How can a small helical protein hold on to a surface that is oily in one place and charged in the next? That is the problem posed by this site on GspH, a general secretion pathway protein from Hyphomicrobiales. A helix rich in leucine and alanine offers nonpolar surface, while nearby strands and loops mix phenylalanines with arginines, aspartates and exposed backbone. A binder has to cover the nonpolar parts and find partners for the polar groups it takes out of water.

The target sequence is: MLAMALIALVAALALPRARPIDGGAALRAKAYETAALLRADRDAARRVNREVASVVDFSSRRIASGSARTAVGLPDGIAMRLSADRFSGFRFFPDGRSSGGRLTLDAGGGRTLTLKVDRLTSAVEIRAAERDLQ

The starting design, an 80-residue minibinder with three helices, is: SENEALAKAIEAILNILERLAKEAIGKSESYRFWVASKVQMVISILKKMEKATKDPKMKKSLKAFIERAERIYDLIDEND

Modelled complex:
């Protein structure tokens, strides 16, 4: 039940938690799968001449395509954070622009990959984390 | 009532998240990421609850909780 899940989640959130270090092979593979999904939705928006959205579902740990019945599921060892507008995902418009933003995937131990979607061009780029803060 | 108990539980969760978000500003990038990720997970759950709820009063309360949770996320995002 959603109410019970929310209560259990808050109990887990009240305690600091370090994820164990695991292999990073899934991180790169999942980032490439997600980028492919985003690019397909971008291309679909132009092809069908209407808005297509790639939806990030944090509670199910999935990124769902708006143009096909496909999704990328993240294993428990990969956390995600979306830096975008209030929409949970990316919207691609038929004129080639997007809502923009960044989706960061973190496998722990400083291993992160960020998918950046450009607001003006809808270009999808994967970037490794940079150590700007200490 | 069940709705009253649920609303109180959500408020308590948001109070905790807000405190964690404010404290995270002075913490490591990894800790801030963890807090931000959990706030977004709570937002996701609240949005699902709001869509599933038929009671207009509870639906309005859930919308207000979602807006508050989004402001809590903004505290972390504005300082990253």
């Amino acid at each position: 039940m959603l109410a019970m899940a929310l209560i259990a989640l808050v109990a887990a959130l009240a305690l600091p938690r370090a994820r164990p270090i695991d292999g990073g092979a899934a991180l790169r593979a999942k980032a490439y799968e997600t980028a492919a999904l985003l690019r397909a939705d971008r291309d679909a928006a132009r092809r069908v001449n209407r808005e297509v959205a790639s939806v990030v579902d944090f509670s199910s740990r999935r990124i769902a395509s708006g143009s096909a019945r496909t999704a990328v599921g993240l294993p428990d060892g990969i956390a995600m954070r979306l830096s975008a507008d209030r929409f949970s995902g990316f919207r691609f418009f038929p004129d080639g622009r997007s809502s923009g933003g960044r989706l960061t995937l973190d496998a722990g131990g400083g291993r992160t990959l960020t998918l950046k979607v450009d607001r003006l061009t809808s270009a999808v780029e994967i970037r490794a984390a940079e150590r700007d803060l200490q | 009532s069940e709705n009253e108990a649920l609303a109180k539980a959500i408020e308590a969760i948001l109070n905790i998240l807000e405190r964690l978000a404010k404290e995270a500003i002075g913490k490591s990038e990894s800790y801030r990421f963890w807090v931000a990720s959990k706030v977004q997970m709570v937002i996701s759950i609240l949005k699902k609850m709001e869509k599933a709820t038929k009671d207009p009063k509870m639906k309005k309360s859930l919308k207000a909780f979602i807006e508050r949770a989004e402001r809590i996320y903004d505290l972390i995002d504005e300082n990253d």

All structures and effects on binding here are computed estimates that no experiment has tested. Each step mutates the best design so far and is compared with it.

Q: Binder Leu20, in the first helix, makes no consistent contact with the target. What follows from Leu20 to Tyr?

A: Predicted affinity is essentially unchanged, and Leu20 stays. The tyrosine finds no lasting partner either, so its larger ring probably adds nothing to the interface.

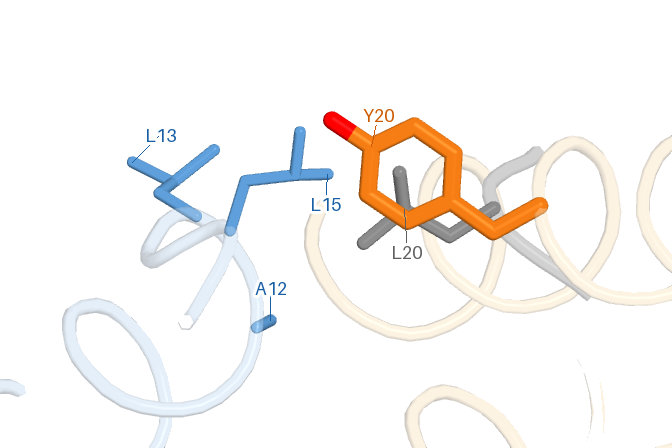
Leu20 to Tyr near target Ala12, Leu13 and Leu15, with the old side chain gray, the new one orange and target residues blue. Each close-up shows one of several predicted models, with close polar atoms joined by dashes; the text counts only contacts that most of the models share.

Q: Binder Ile13, in the first helix, grazes target Leu6 and Val10, while Leu20 and the second helix's Leu46 have no regular partners. What happens with Ile13 to Trp, Leu20 to Asn and Leu46 to His?

A: The set is predicted to be tolerated without gain and is left behind. Trp13 spreads over target Leu6, Leu9, Val10 and Leu13. His46 lies against target Ala5, Ala8 and Leu9 and hydrogen bonds to the Ala5 backbone, while Asn20 stays unengaged. More contact need not mean tighter predicted binding.

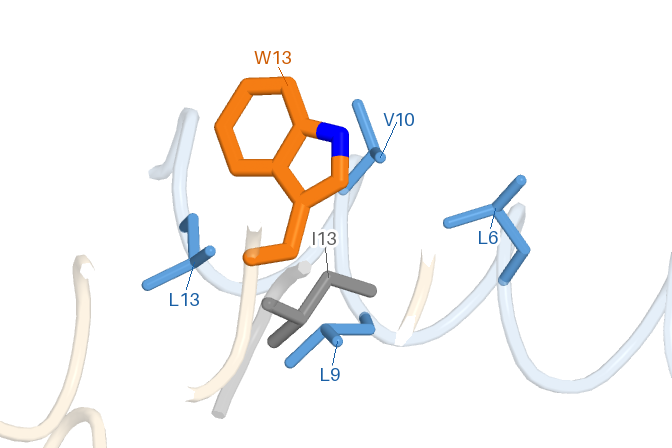
Ile13 to Trp beside target Leu6, Leu9, Val10 and Leu13, with the old binder laid onto the new pose.

Q: Binder Asp77, in the third helix, forms a salt bridge with target Arg81 and a hydrogen bond with Ser83. Arg32, in the second helix, has no stable contact. How do Arg32 to Leu and Asp77 to Gly fare?

A: The pair is expected to hurt and is dropped. The variant cannot be placed reliably on the target. Glycine removes a charged partner for Arg81 and tends to destabilize helices, either of which could matter, but Leu32 may contribute too.

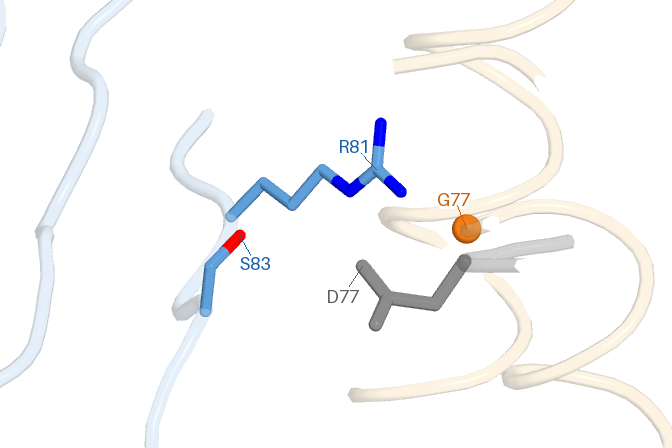
Asp77 to Gly beside target Arg81 and Ser83.

Q: What about Asp77 to Glu, which lengthens the binder's partner for target Arg81 and Ser83 by a methylene?

A: Predicted affinity increases, making this the best design so far. Yet Glu77 only brushes those residues, so the contacts do not explain the gain. One possibility is that glutamate keeps the negative charge while suiting a helix better than aspartate.

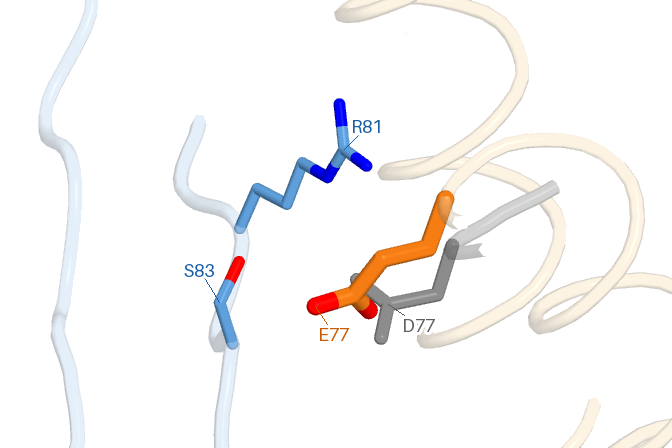
Asp77 to Glu beside target Arg81 and Ser83.

Q: Binder Ile13 now rests against target Leu9 and Leu13. What does Ile13 to Val do?

A: The variant scores level with its parent, so isoleucine remains. Val13 keeps the contact with target Leu13, while binder Ile16 reaches that same leucine and binder Met41 meets target Ala12. Neighboring side chains may make up for the missing carbon.

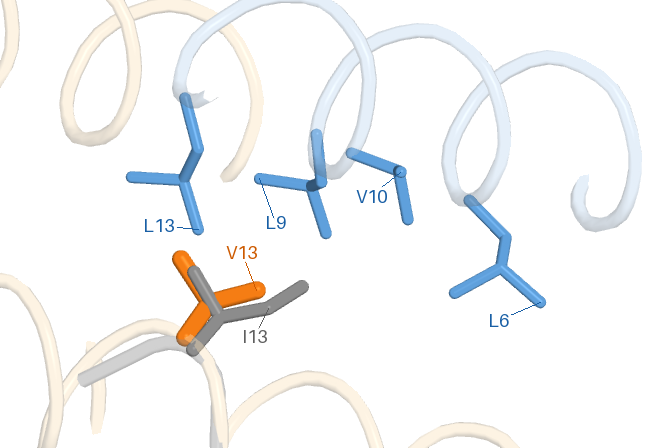
Ile13 to Val beside target Leu6, Leu9, Val10 and Leu13.

Q: Binder Phe33, in the second helix, lies across the target's strands at Ala79, Met80, Arg81, Thr104 and Asp106. What is the effect of Phe33 to Tyr?

A: It is predicted to be severely damaging and is discarded. No trustworthy complex emerges. Since the only addition is a hydroxyl at the ring's tip, the site may lack room for a longer rigid side chain.

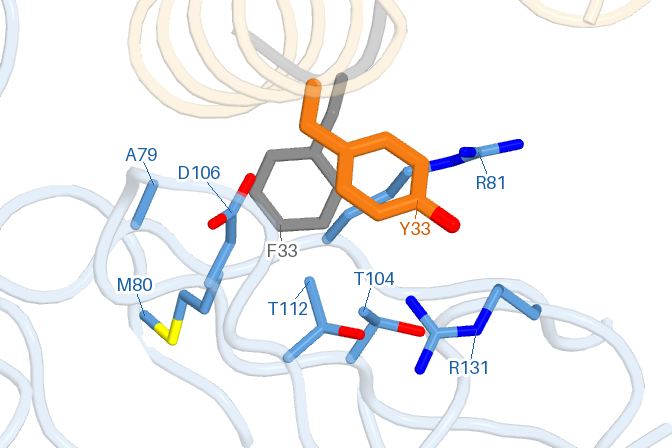
Phe33 to Tyr among target Ala79, Met80, Arg81, Thr104 and Asp106.

Q: Binder Val42, in the second helix, touches target Leu9. How does Val42 to Leu compare?

A: Predicted affinity holds steady, and valine stays. Leu42 touches the same leucine, suggesting that either aliphatic side chain will do. New contacts elsewhere, including binder Trp34 with target Leu13, bring no net benefit.

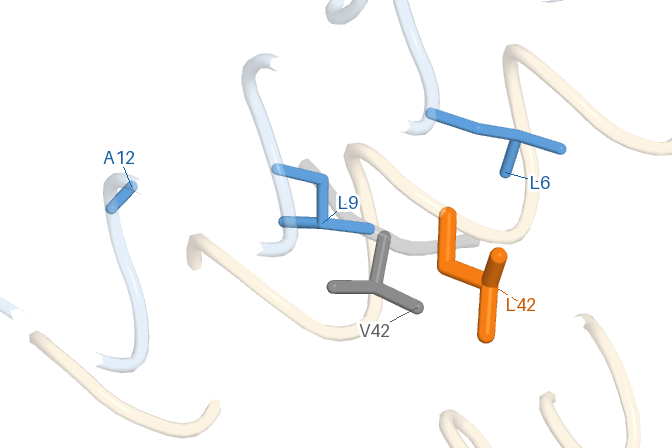
Val42 to Leu beside target Leu6, Leu9 and Ala12.

Q: Binder Phe33 covers the strands around target Arg81 and Asp106, and Ser37, a turn along the helix, hydrogen bonds to the backbone of target Met80. What comes of Phe33 to Asn with Ser37 to Asn?

A: This variant is predicted to bind much more tightly and becomes the best design so far. Asn33 hydrogen bonds to target Arg81 and Asp106. Asn37 keeps the backbone bond and adds contact with target Ala79. Binder Ser30 also bonds to target Asp106, and binder Glu77 engages target Arg81 and Ser83. A compact amide can both donate and accept hydrogen bonds, which probably suits these opposite charges better than an aromatic ring, though the credit belongs to both mutations together.

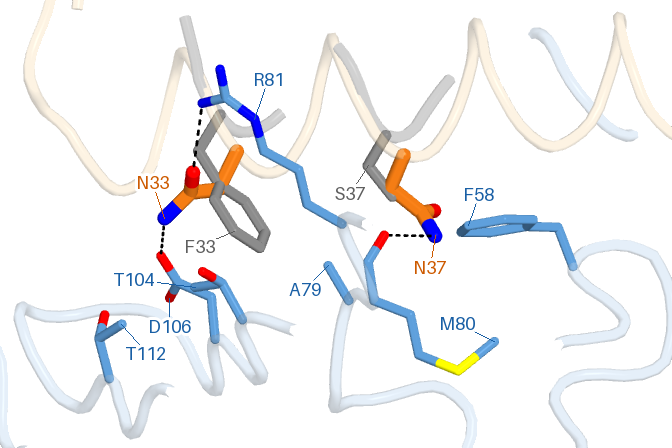
Phe33 to Asn and Ser37 to Asn near target Ala79, Met80, Arg81 and Asp106.

Q: In the binder's second helix, Lys38 hydrogen bonds to the backbone of target Ala14, and Met41 leans on target Phe58. What results from Lys38 to Ala and Met41 to Glu?

A: Predicted affinity decreases sharply, and neither is kept. The binding geometry becomes uncertain. Alanine cannot make lysine's hydrogen bond, and glutamate would put a charge against a nonpolar ring, so either could be responsible.

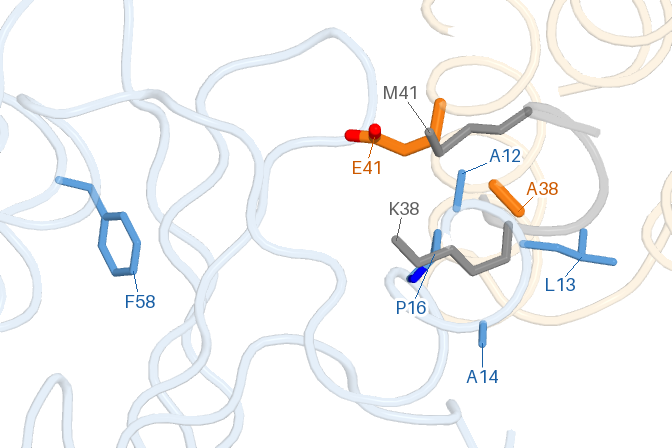
Met41 to Glu and Lys38 to Ala near target Ala14 and Phe58.

Q: Binder Leu17, in the first helix, contacts target Leu13. In the second, Glu29 skims target Asp106, Thr112 and Ala129, and Ser30 hydrogen bonds to Asp106. How do Leu17 to Pro, Glu29 to Arg and Ser30 to Lys fare?

A: The combination is expected to hurt badly and is set aside. It yields no dependable complex. Proline may disrupt the first helix, and the long basic side chains may fit poorly despite the nearby aspartate. These effects cannot be separated.

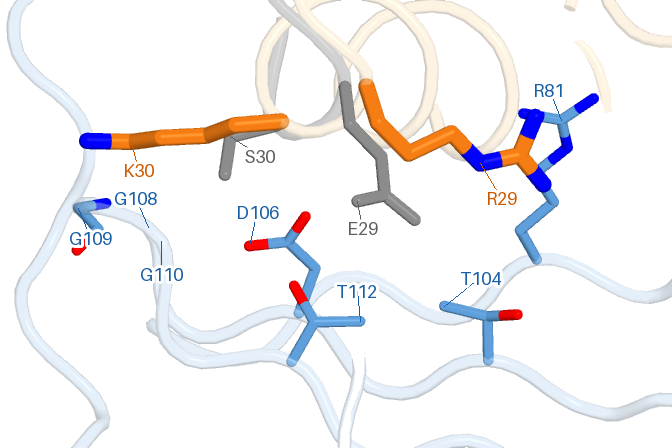
Ser30 to Lys and Glu29 to Arg near target Asp106 and Thr112, laid onto the earlier design's pose.

Q: With the asparagines in place, binder Ile13 sits against target Leu9. What does Ile13 to Val do in this setting?

A: Predicted binding hardly moves, so Ile13 is retained. Val13 meets target Leu13 instead, apparently trading one nonpolar contact for a similar one.

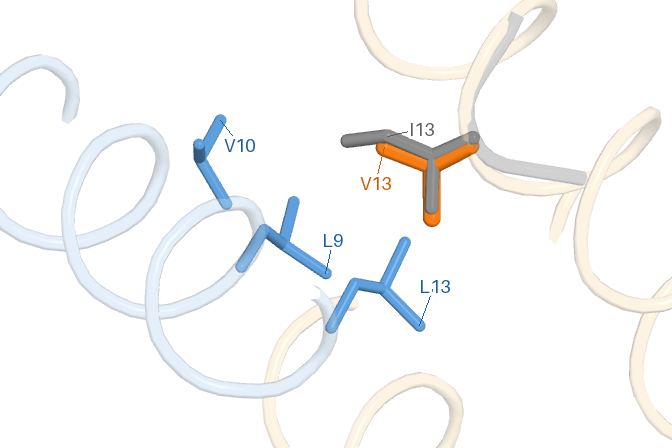
Ile13 to Val beside target Leu9, Val10 and Leu13.

Q: Binder Lys48, in the second helix, forms a salt bridge with target Asp57 and a hydrogen bond with Ser59. The binder's terminal Asp80 pairs with target Arg81. What follows from Lys48 to Arg and Asp80 to Ala?

A: The variant scores far below the best design so far and is rejected. Arg48 preserves lysine's interactions, whereas Ala80 only grazes target Arg81, against which binder Tyr73 now rests. The lost salt bridge is the visible suspect, but a cost from the bulkier arginine cannot be excluded.

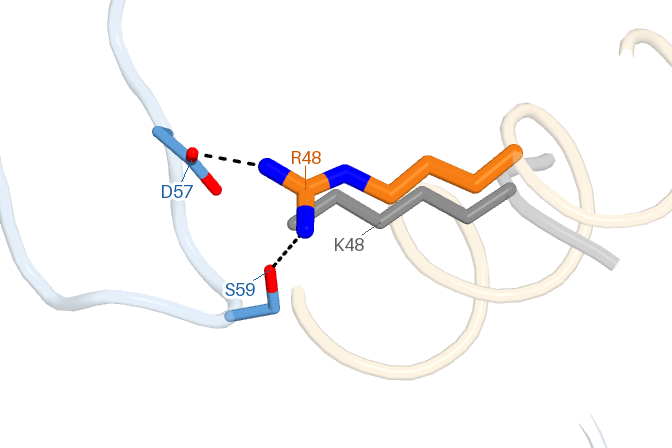
Lys48 to Arg beside target Asp57 and Ser59.

Q: Binder Leu20 still has no regular partner on the target. What happens with Leu20 to Val?

A: The mutation is predicted to be neutral and is not adopted. Valine makes no lasting contact, like tyrosine and asparagine before it, so this position seems to contribute little to the interface.

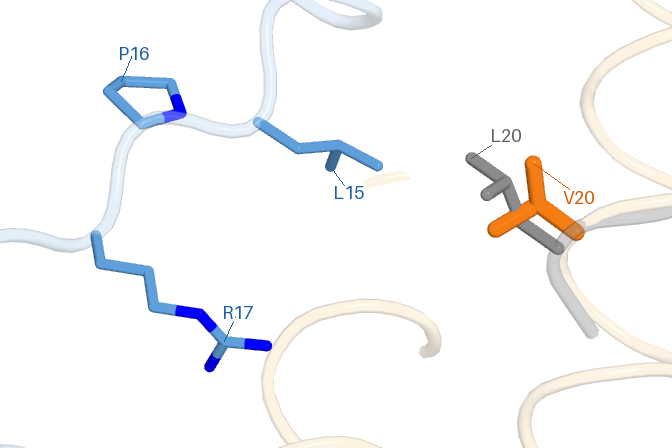
Leu20 to Val near target Leu15, Pro16 and Arg17.

Q: Binder Trp34, in the second helix, lies against Pro16 in a target loop. What is the effect of Trp34 to Met?

A: Predicted affinity stays about the same, and tryptophan remains. Met34 only skims target Ala18, while binder Lys38 and Met41 pick up contacts with target Ala12. The ring's contact seems either dispensable or offset by these shifts.

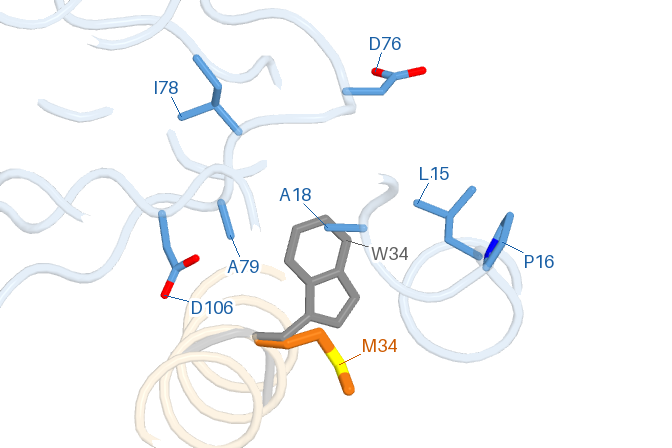
Trp34 to Met near target Leu15, Pro16 and Ala18.

Q: Binder Glu77 forms salt bridges with target Arg81 and Arg102 and hydrogen bonds to Ser83, while binder Lys48 engages target Asp57 and Ser59. How do Lys48 to Arg and Glu77 to Leu fare?

A: They are predicted to be highly damaging and are not carried forward. The binder's placement is unreliable. Leucine offers the arginines no countercharge, a plausible cause. However, both variants containing Arg48 have done poorly, so it may share the blame.

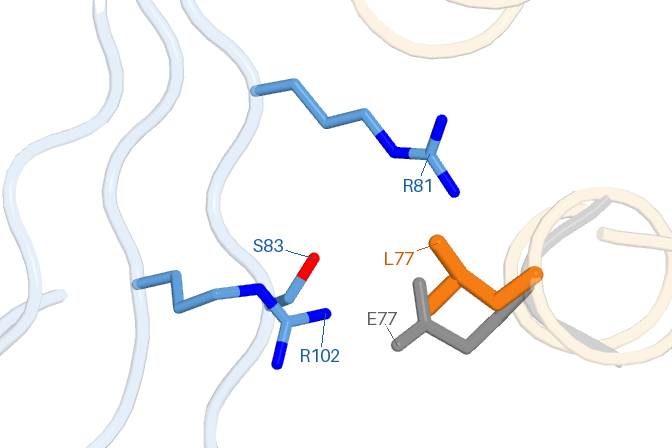
Glu77 to Leu near target Arg81, Ser83 and Arg102, laid onto the earlier design's pose.

Q: Binder Leu6, in the first helix, has no consistent target contact, and Ile76, in the third, just reaches target Arg81. What comes of Leu6 to Ala and Ile76 to Val?

A: The variant is predicted to bind more weakly and is dropped. Ala6 touches the target's Leu6 and Val76 still brushes Arg81, but binder Glu77 loses its bonds to target Arg81, Ser83 and Arg102. Trimming these side chains may shift the binder's helices enough to disturb that network.

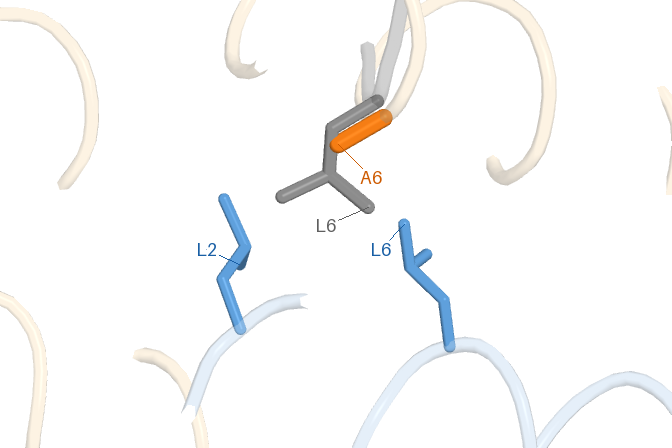
Binder Leu6 to Ala near target Leu2 and Leu6.

Q: Binder Ile13 touches target Leu9. In the second helix, Gln40 rests on target Phe58 and hydrogen bonds to the Leu82 backbone, while Ile43 has no stable contact. What results from Ile13 to Val, Gln40 to Ala and Ile43 to His?

A: The set is predicted to be advantageous and becomes the best design so far. Val13 contacts target Leu9 and Leu13, Ala40 nestles against target Phe58 and Phe87, and His43 also meets Phe87. The gain comes despite losing Gln40's hydrogen bond and a salt bridge between binder Glu70 and target Arg86. Val13 alone was neutral, which points toward the other mutations: alanine may make room for Phe87 while histidine flanks it.

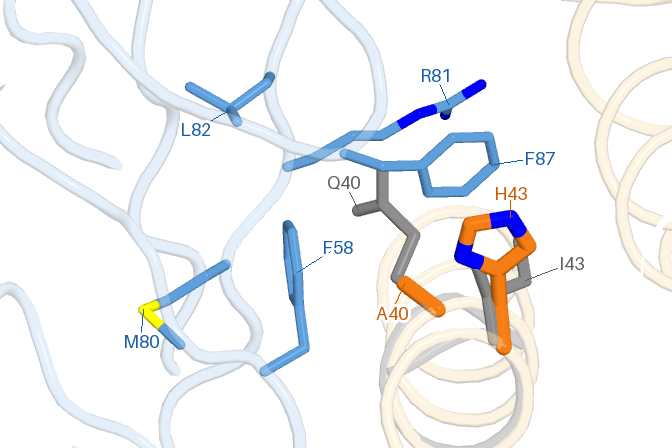
Gln40 to Ala and Ile43 to His near target Phe58, Leu82 and Phe87.

Q: In the binder's first helix, Ile10 grazes target Leu9 and Arg19 sits near the like-charged target Arg17. In the third, Asp74 forms a salt bridge with target Arg86. What happens with Ile10 to Val, Arg19 to Gln and Asp74 to Tyr?

A: Predicted affinity decreases steeply, and the set is discarded. No convincing complex is found. Losing the salt bridge may outweigh any relief from charge repulsion, but no mutation here is tested alone.

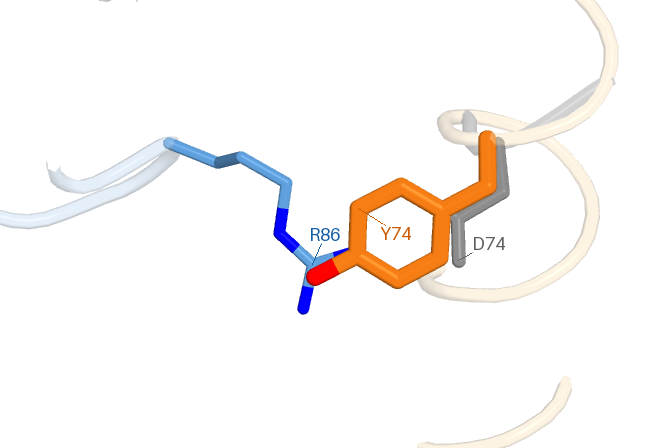
Asp74 to Tyr beside target Arg86, laid onto the earlier design's pose.

The best design overall carries Ile13 to Val, Phe33 to Asn, Ser37 to Asn, Gln40 to Ala, Ile43 to His and Asp77 to Glu. It is predicted to bind much more tightly than the start, with a confidently modeled interface.

Its sequence is: SENEALAKAIEAVLNILERLAKEAIGKSESYRNWVANKVAMVHSILKKMEKATKDPKMKKSLKAFIERAERIYDLIEEND

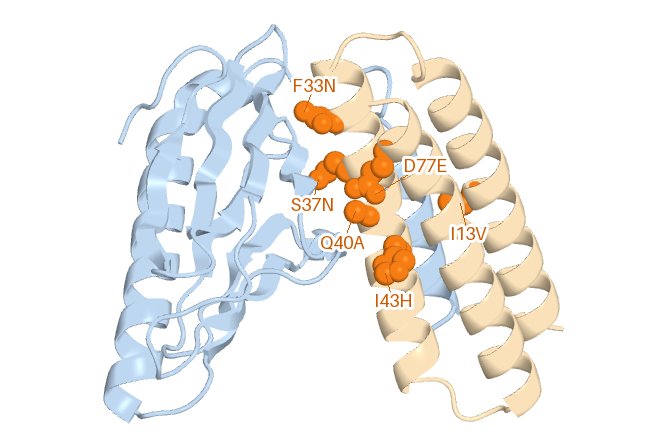
The whole final complex, with the target pale blue, the binder pale orange and side chains that differ from the start as orange spheres.

The predictions favor a binder whose second helix carries most of the interface. Compact polar side chains suit the target's strands: binder Ser30 and Asn33 bond to target Asp106, Asn33 also to Arg81, and Asn37 to the Met80 backbone. Around target Phe58 and Phe87, the favored arrangement is a small Ala40, a nonpolar Met41 and the ring of His43. Farther along, binder Ser44 and Lys48 supply polar and positive partners for target Asp57 and Ser59.

Against the target's nonpolar helix, aliphatic side chains at binder positions 13, 17, 42 and 45 appear sufficient, and extra bulk at 13 or 42 brings no predicted gain. Toward the binder's end, the predictions favor acids: Asp74 pairs with target Arg86, Asp80 pairs with target Arg81, and Glu77 is preferred to aspartate, although in the final model it simply rests against Arg86.

The clearest thing to avoid is tyrosine at binder position 33. On the less direct evidence of combined mutations, the predictions also disfavor removing those acids, placing a charge against target Phe58, putting arginine at binder position 48, and introducing proline or glycine into the binder's helices.